Editing a nanobody against a TusA family sulfurtransferase

The target, a TusA family protein from Vampirovibrio, possibly one domain of it: MSESSLPKPVKSLDLRQTKCPLNFVQTKLALEKLALGQVLEVWILSEAESALNIPKSIAQEGHTVIQTVNELNGSQKLWIERCK

The starting nanobody: QVQLVESGGGSVQAGGSLRLSCAASGQTDDIELYGWFRQAPGKEREGVAALIPSDGGAYYADSVKGRFTVSLDNAKNTVYLQMNSLKPEDTALYYCAALEDDDDDDVINAGFDYWGQGTQVTVSA

Folding the sequences together gives this model.
């Protein structure tokens, strides 16, 4: 089991009812509060535009989505590592 | 506590401009994010713009990019939304909202803490 090799999230942010641009802005603010190398967990809806926009925008800010997990209820968890 | 009061709404012809104001009062030092939202009849409320007071970063919904500008006057604790090239589709009740810093929580809910009463914008064809 290689899951234990990934850093675990220190904070969780629920964006399932939040749309652009606020979903990105709140993710950015939450990441900026972490130390470098720490991980933020973000909840989004798998079918929402945020499933495409958050990973793209976070990569443009220099951070890394290190894991994406689809849940049975139509939700998706992103683990985002603060890199800058 | 923070109080938000919007003003500047009204009726304009398509292609016109309006500037909305949101006067913030109370303990505004802890506000980490201001947002402008709008709700048209029969539709869900949607975010249109956001501003981070600490660095002045401004963010927009795709539907308003290039037409709307959000700004903050720190001396007056007032957030503005300059709306140019208005379209009938921009007709809505516009709300100002504010989010406080919540550094101590392990789980962050994305809701805004404070809301104004809204100001009506009506754009005629």
């Amino acid at each position: 089991m290689s899951e234990s090799s990934l850093p675990k999230p220190v904070k969780s942010l629920d964006l399932r009812q939040t749309k652009c641009p606020l979903n990105f802005v709140q993710t950015k603010l939450a990441l900026e509060k972490l130390a470098l190398g720490q991980v933020l967990e973000v909840w989004i809806l798998s079918e929402a535009e945020s499933a495409l926009n958050i990973p793209k925008s976070i990569a443009q800010e220099g951070h890394t989505v290190i894991q994406t997990v689809n849940e049975l209820n139509g939700s998706q968890k992103l683990w985002i590592e603060r890199c800058k | 506590q923070v109080q938000l009061v919007e003003s500047g709404g009204g009726s304009v012809q398509a292609g016109g401009s309006l500037r909305l104001s949101c006067a913030a009062s109370g303990q505004t030092d802890d506000i980490e994010l201001y947002g402008w939202f709008r709700q048209a009849p029969g539709k869900e409320r949607e975010g249109v713009a956001a501003l981070i007071p600490s660095d002045g970063g401004a963010y927009y919904a795709d539907s308003v990019k290039g037409r709307f500008t959000v700004s903050l006057d720190n001396a007056k604790n007032t957030v503005y939304l300059q709306m140019n090239s208005l379209k009938p589709e921009d007709t809505a009740l516009y709300y100002c909202a504010a989010l406080e810093d919540d550094d101590d929580d392990d789980v962050i809910n994305a809701g805004f803490d404070y809301w104004g009463q809204g100001t009506q914008v009506t754009v005629s064809a």

The site has two parts. One is a helical face with hydrophobic Pro21, Leu22, Phe24, Val25 and Leu29 beside polar Gln26, Lys28, Glu32 and Lys33. The other is a loop and strand around Pro9 to Leu13. The binder initially meets the helix mainly through CDR1 and CDR2, while CDR3 reaches both parts.

All structures and outcomes here come from computation, and none from experiment. Numbering is sequential along each chain, with no antibody scheme. Edited residues belong to the binder, and the residues they contact belong to the target.

1. Q: In CDR2, Tyr59 lies against Pro21, Phe24, Val25 and Lys28. In CDR3, Ala110's backbone hydrogen-bonds to Gln26. Do Tyr59Leu and Ala110Val improve the fit to the target? A: No, predicted binding worsens greatly. The variant cannot be placed reliably. Leucine may cover the helix less well than a ring, but valine could also be responsible.

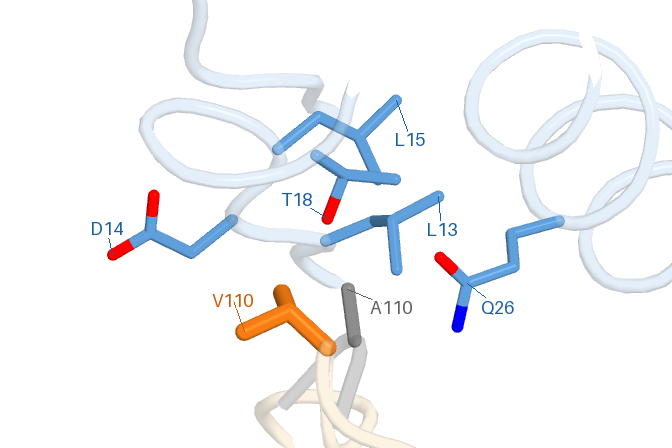
Ala110Val near target Asp14, Thr18 and Gln26, with the old side chain gray, the new one orange and target residues blue. The close-ups each come from a single predicted structure, whose polar contacts are dashed; the description keeps to bonds found in a majority of the models.

2. Q: Ser54 in CDR2 has no lasting contact. In CDR3, Asp106 pairs backbone to backbone with Ser12, which Val107 grazes. Is the Ser54His, Asp106Phe, Val107Thr variant an improvement? A: Yes, a predicted improvement, and all three edits carry forward. Phe106 keeps the pairing and lies along Pro9, Val10, Lys11 and Ser12. His54 brushes Leu29 and target Glu32, and Thr107 still grazes Ser12. Binder Ile108 gains contact with Lys11 but loses a backbone bond to Asp14. Surface buried by the new phenyl ring is a plausible reason, though no edit is isolated.

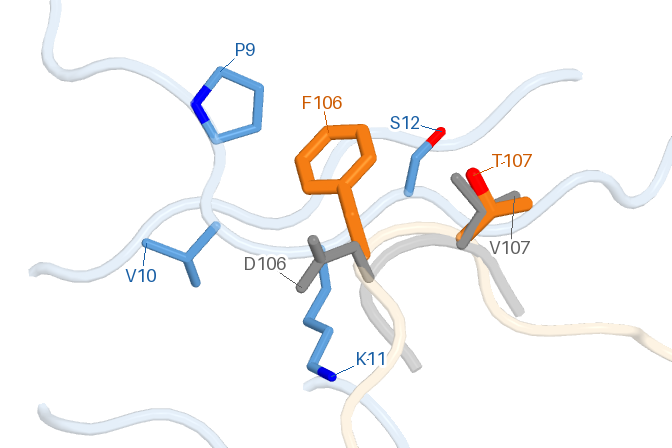
Asp106Phe and Val107Thr beside target Pro9, Val10, Lys11 and Ser12.

3. Q: Leu33 in CDR1 rests on Val25 and Leu29, and Tyr59 covers the neighboring patch. Is the Leu33Gln, Tyr59Asp variant a stronger binder than the best design so far? A: No, it is predicted to be far weaker. No trustworthy binding arrangement emerges. Both edits bring polar groups to a greasy surface, probably giving up water without finding partners.

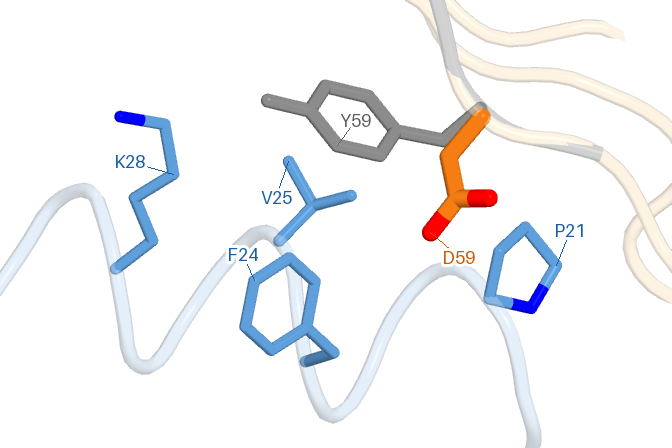
Tyr59Asp, laid onto the earlier design's pose, with target Pro21, Phe24, Val25 and Lys28.

4. Q: Asp55 in CDR2 sits near the like charge of target Glu32, Thr107 grazes Ser12, and Ala110 bonds to Gln26. Is binding up, down or flat after Asp55Gln, Thr107His and Ala110His? A: Down, in the prediction. Gln55 sheds the repulsion but finds no partner, and His107 only skims Ser12. His110 keeps the Gln26 bond and adds one to Asp14's backbone. These seemingly helpful changes do not explain the decline.

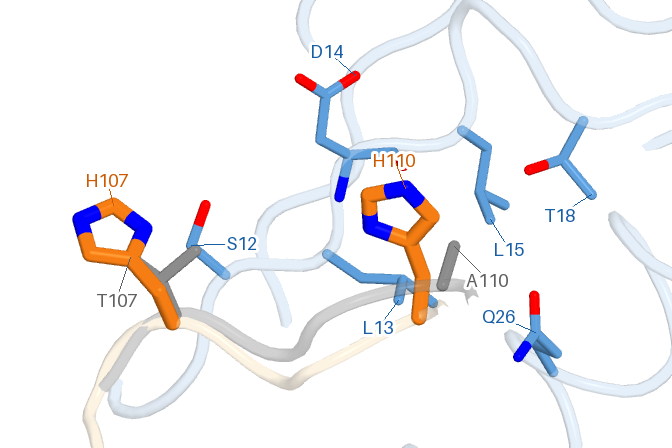
Ala110His and Thr107His near target Ser12, Asp14, Thr18 and Gln26.

5. Q: Tyr59 covers its helical patch, and Phe106 lies along Pro9 to Ser12. Should Tyr59Ile and Phe106Tyr be kept or tossed? A: Tossed, as computed binding worsens. Ile59 retains the hydrophobic partners but misses Lys28. Tyr106 keeps the backbone pairing but loses Pro9, while binder Ile108 regains its Asp14 bond. Thinner coverage at either edited position could be the cause.

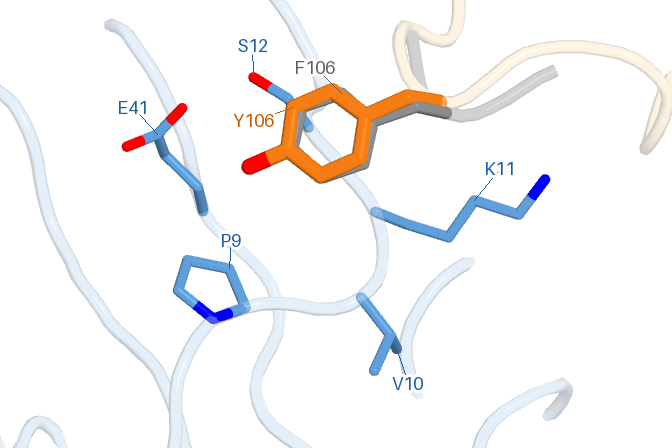
Phe106Tyr with target Pro9 to Ser12 and Glu41.

6. Q: Tyr59 sits on the helix, while in CDR3 Asp103 brushes Lys11 and Thr107 brushes Ser12. Do Tyr59Trp, Asp103Glu and Thr107Asn improve complementarity? A: No, modelled binding worsens. Trp59 touches the same residues as tyrosine, Glu103's backbone bonds to Lys11, and Asn107 remains peripheral. The larger ring might fit awkwardly, but the contacts reveal no cause.

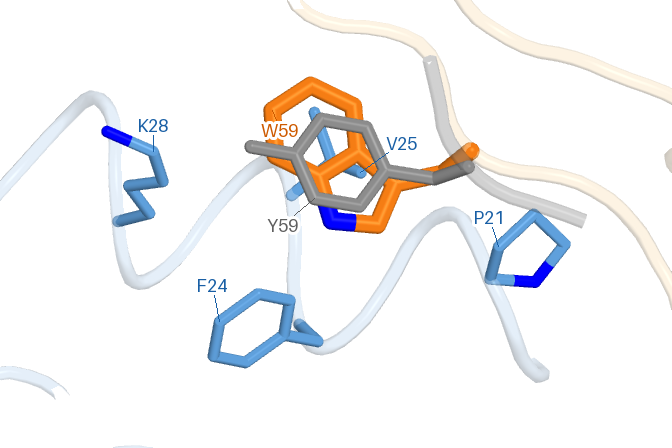
Tyr59Trp against target Pro21, Phe24, Val25 and Lys28.

7. Q: Tyr59 contacts Pro21, Phe24, Val25 and Lys28, and Gly111 in CDR3 just reaches Gln26. Does the Tyr59Phe, Gly111Asp variant represent an improvement? A: Yes, binding is predicted to improve, and both edits are retained. Phe59 keeps the same partners, so the hydroxyl seems dispensable. Asp111 has no stable contact. The contacts explain neither the gain nor which edit supplies it.

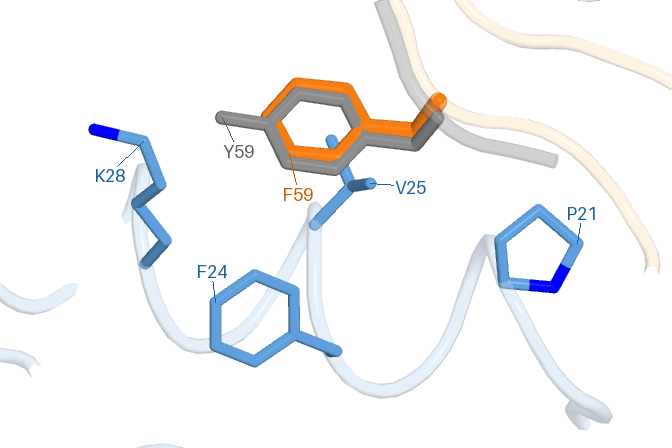
Tyr59Phe against target Pro21, Phe24, Val25 and Lys28.

8. Q: Ile52 in CDR2 nestles against Val25, Lys28 and Leu29, and in CDR3 Asp105's backbone bonds to Lys11. Do Ile52Pro and Asp105Trp make a stronger binder? A: No, a much weaker one by prediction. The complex has no dependable geometry. Proline may distort CDR2 while removing a hydrophobic anchor, and tryptophan may disturb the acidic stretch of CDR3.

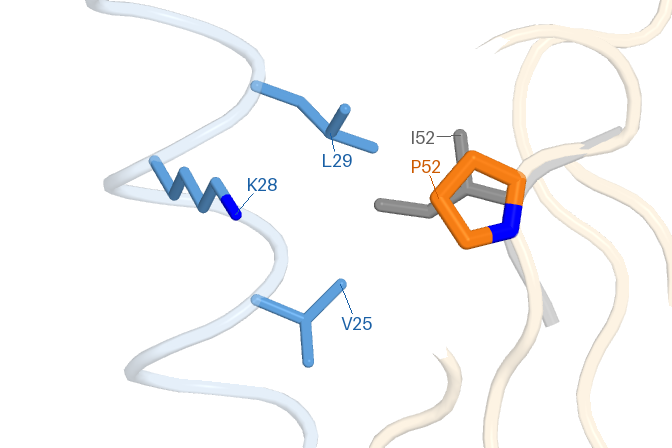
Ile52Pro near target Val25, Lys28 and Leu29.

9. Q: Asp101 in CDR3 forms a salt bridge with Lys33, and Thr107 grazes Ser12. Up, down or flat: where does binding go after Asp101Asn and Thr107Ser? A: About flat, as computed, so neither edit is adopted. Asn101 hydrogen-bonds to Lys33, and Ser107 stays marginal. A neutral hydrogen bond apparently can replace this salt bridge, perhaps because water weakens exposed charge pairs.

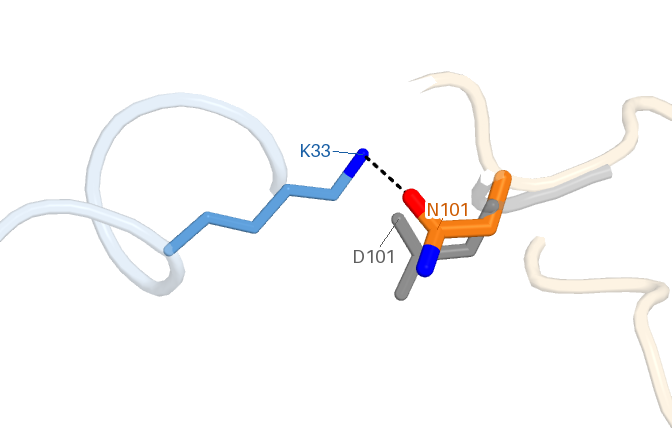
Asp101Asn beside target Lys33.

10. Q: Ala110 bonds to Gln26, and Phe112 in CDR3 leans on Leu22. Ala110Lys and Phe112Val: keep or toss? A: Toss, since predicted binding falls sharply. Neither new residue holds a contact, and binder Ile108 loses its touch on Lys11. Valine may be too short to reach Leu22, and lysine may be unwelcome near a lysine-rich surface.

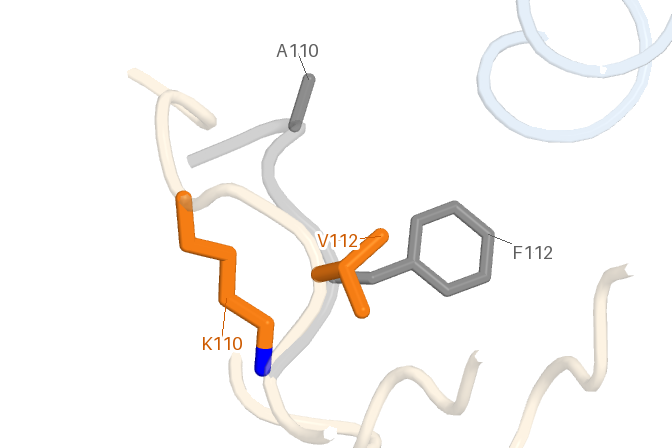
Ala110Lys and Phe112Val, with the old binder laid onto the new pose and no target residue close enough to draw.

11. Q: Ala50 in CDR2 only just reaches Leu22 and Val25, and Glu100 in CDR3 has no regular partner. Do Ala50Tyr and Glu100Thr improve the fit? A: Yes, modelled binding improves, and both edits join the best design so far. Tyr50 settles against Pro21 and Leu22, while Thr100 stays uninvolved. Binder His54 now hydrogen-bonds to target Glu32, and binder Asp55 forms a salt bridge with Lys28. In the binder's framework, Phe37 loses Leu22 and Glu44 loses its salt bridge to Lys19. The ring probably fills a gap and reseats the binder, though removing Glu100's charge may contribute.

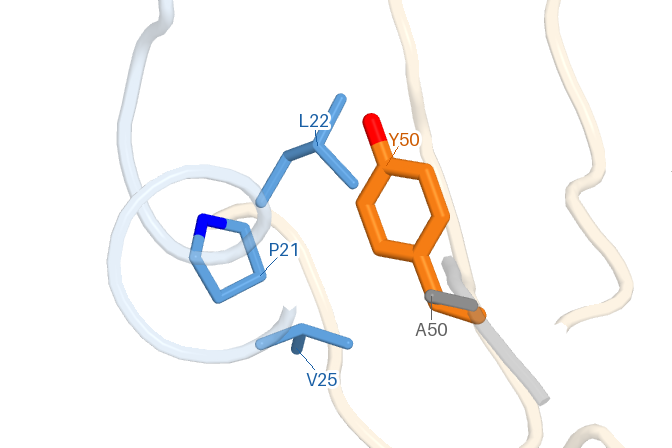
Ala50Tyr with target Pro21, Leu22 and Val25.

12. Q: Binder Glu32 in CDR1 forms a salt bridge with Lys33. Phe59 now covers Pro21, Phe24 and Val25, and Phe112 meets Leu22. Is the Glu32Arg, Phe59Tyr, Phe112Trp variant an improvement? A: No, predicted binding is about the same, and the edits are left behind. Both rings keep their partners. Arg32 lies against Leu29 and Lys33 and bonds to Leu29's backbone, which may offset having a positive charge beside Lys33.

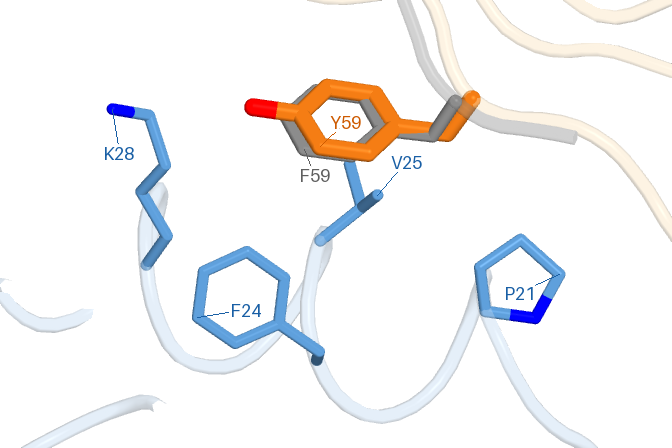
Phe59Tyr near target Pro21, Phe24, Val25 and Lys28.

13. Q: Phe59 rests on the helix, and Ala110 bonds to Gln26 through its backbone. Is the Phe59Tyr, Ala110Gln variant stronger than the best design so far? A: No, it is computed to be equivalent and is not adopted. Tyr59 keeps the ring's contacts. Gln110 retains the backbone bond, touches Leu13, and hydrogen-bonds to Thr18, Gln26 and Asp14's backbone. These bonds may merely repay the cost of taking an amide out of water.

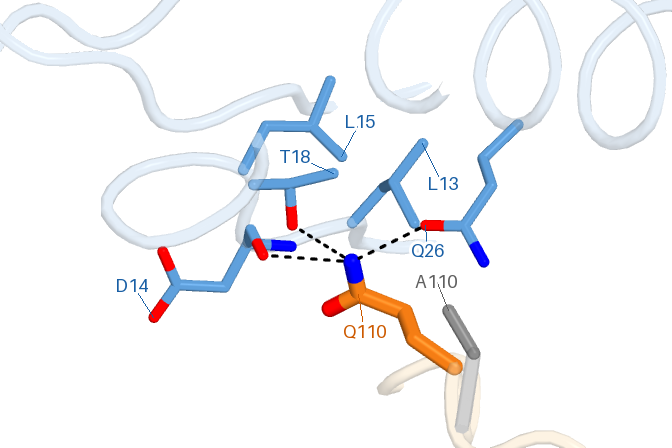
Ala110Gln among target Leu13, Asp14, Thr18 and Gln26.

14. Q: Binder Glu32 pairs with Lys33, Phe59 covers its patch, and Ala110 bonds to Gln26. Is binding up, down or flat after Glu32Arg, Phe59Tyr and Ala110Gln? A: Essentially flat in the model, so nothing carries forward. Arg32 only skims Leu29, Tyr59 adds a hydrogen bond to Lys28, and Gln110 again reaches Asp14 and Thr18. Only Glu32Arg separates this variant from the previous one, suggesting that the lost salt bridge contributes little.

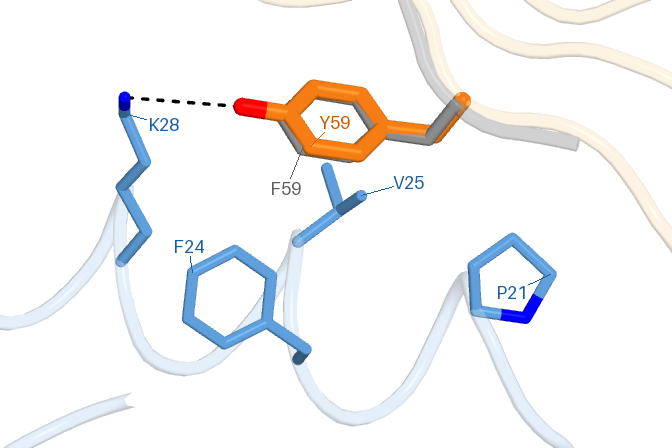
Phe59Tyr beside target Pro21, Phe24, Val25 and Lys28.

15. Q: His54 hydrogen-bonds to target Glu32. Ile108 in CDR3 lies along Lys11, Ser12 and Leu13, pairing with Ser12's backbone. Keep or toss His54Ala and Ile108Arg? A: Toss, because expected binding worsens. Ala54 loses contact, and binder Asp55 loses its Lys28 bridge. Arg108 bonds to the backbones of Ser12 and Asp14, but gives up the packing and approaches positive Lys33. Those costs seem to outweigh binder Ala110's new contacts with Thr18 and Gln26.

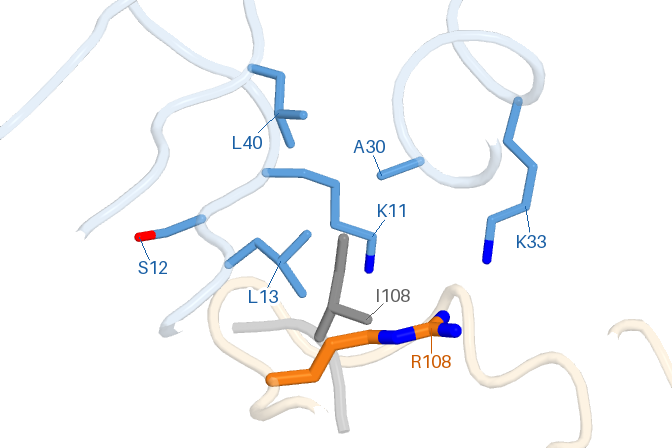
Ile108Arg near target Lys11, Ser12, Leu13 and Lys33.

16. Q: Tyr50 covers Pro21 and Leu22, Asp105's backbone bonds to Lys11, and Phe112 touches Leu22. Do Tyr50His, Asp105Leu and Phe112Pro improve complementarity? A: No, predicted binding is far worse. Each replacement keeps its partners, but binder Phe59 loses Pro21 and binder Asp55 loses Lys28. The earlier framework contacts return, and binder Asn109's backbone bonds to Gln26. The binder apparently shifts, perhaps because smaller rings fill the space around Leu22 poorly or proline bends CDR3.

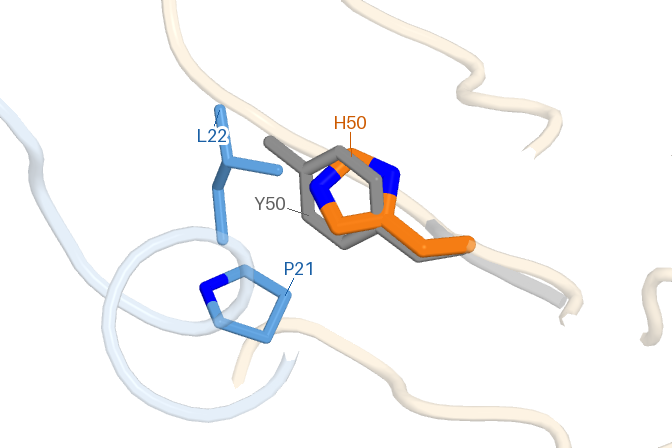
Tyr50His against target Pro21 and Leu22.

17. Q: Binder Glu32 bridges to Lys33, and Ala110 bonds to Gln26. Does the Glu32Arg, Ala110Gln variant represent an improvement? A: No, it is predicted to be neither better nor worse, and is set aside. Arg32 sits near Lys33's like charge, while Gln110 again reaches Leu13, Asp14 and Thr18. Variant 14 differs only by Phe59Tyr, so that hydroxyl seems to matter little here.

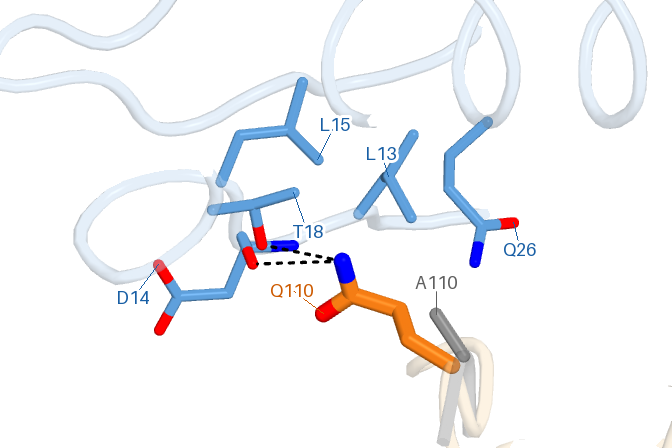
Ala110Gln with target Leu13, Asp14, Thr18 and Gln26.

18. Q: Binder Glu32 pairs with Lys33, Ile52 rests on Val25, Lys28 and Leu29, and Phe112 meets Leu22. Do Glu32Asp, Ile52Lys and Phe112Tyr make a stronger binder? A: No, a weaker one, by prediction. Asp32 and Tyr112 preserve their contacts. Lys52 forms a salt bridge with target Glu32 but abandons the hydrophobic surface and approaches positive Lys28. Binder His54 and Asp55 lose their bonds, and binder Phe59 loses Pro21. Lys52 is the likeliest cause, though it is not tested alone.

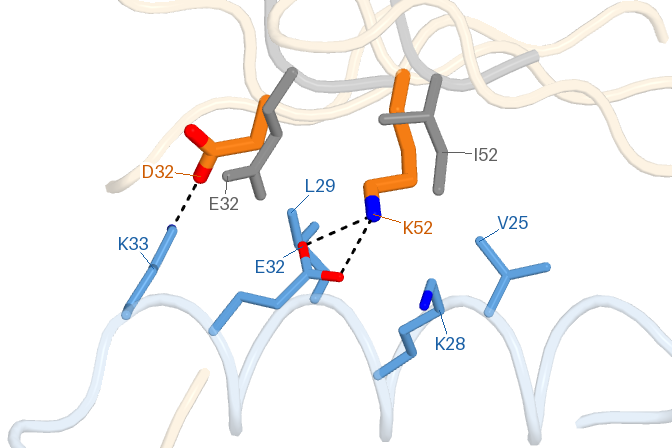
Ile52Lys and binder Glu32Asp near target Val25, Lys28, Leu29, Glu32 and Lys33.

The best design overall is variant 11, carrying Ala50Tyr, Ser54His, Tyr59Phe, Glu100Thr, Asp106Phe, Val107Thr and Gly111Asp. It is predicted to bind far better than the start, with moderate confidence in its modelled interface.

Its sequence: QVQLVESGGGSVQAGGSLRLSCAASGQTDDIELYGWFRQAPGKEREGVAYLIPHDGGAFYADSVKGRFTVSLDNAKNTVYLQMNSLKPEDTALYYCAALTDDDDDFTINADFDYWGQGTQVTVSA

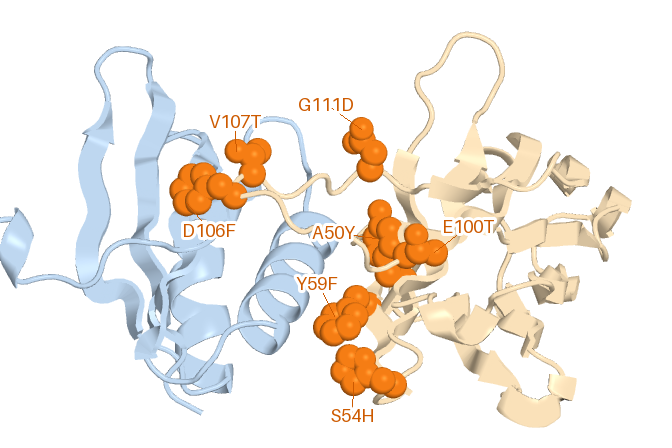
The whole final complex, with the target pale blue, the binder pale orange and side chains that differ from the start as orange spheres.

What does this target want? Since every variant combines edits, the preferences are inferences. On the helix, the predictions favor hydrophobic coverage: binder Leu33 and Ile52 over Val25 and Leu29, Tyr50 over Pro21 and Leu22, phenylalanine or tyrosine at 59, and an aromatic ring at 112. Along the strand, they favor binder Phe106 and Ile108, which combine nonpolar packing with backbone pairing to target Ser12.

Around this core, the favored design has binder His54 bonded to target Glu32, binder Asp55 paired with Lys28, and the backbone of binder 103 to 105 bonded to Lys11. Binder position 110 tolerates alanine or glutamine, and either salt bridge to target Lys33 appears individually dispensable. Extra hydrogen bonds do not reliably raise predicted binding. The predictions disfavor variants with charged or polar replacements at binder 33, 52 or 108, a non-aromatic residue at 59 or 112, proline at 52, or a hydrophobic replacement for Asp105.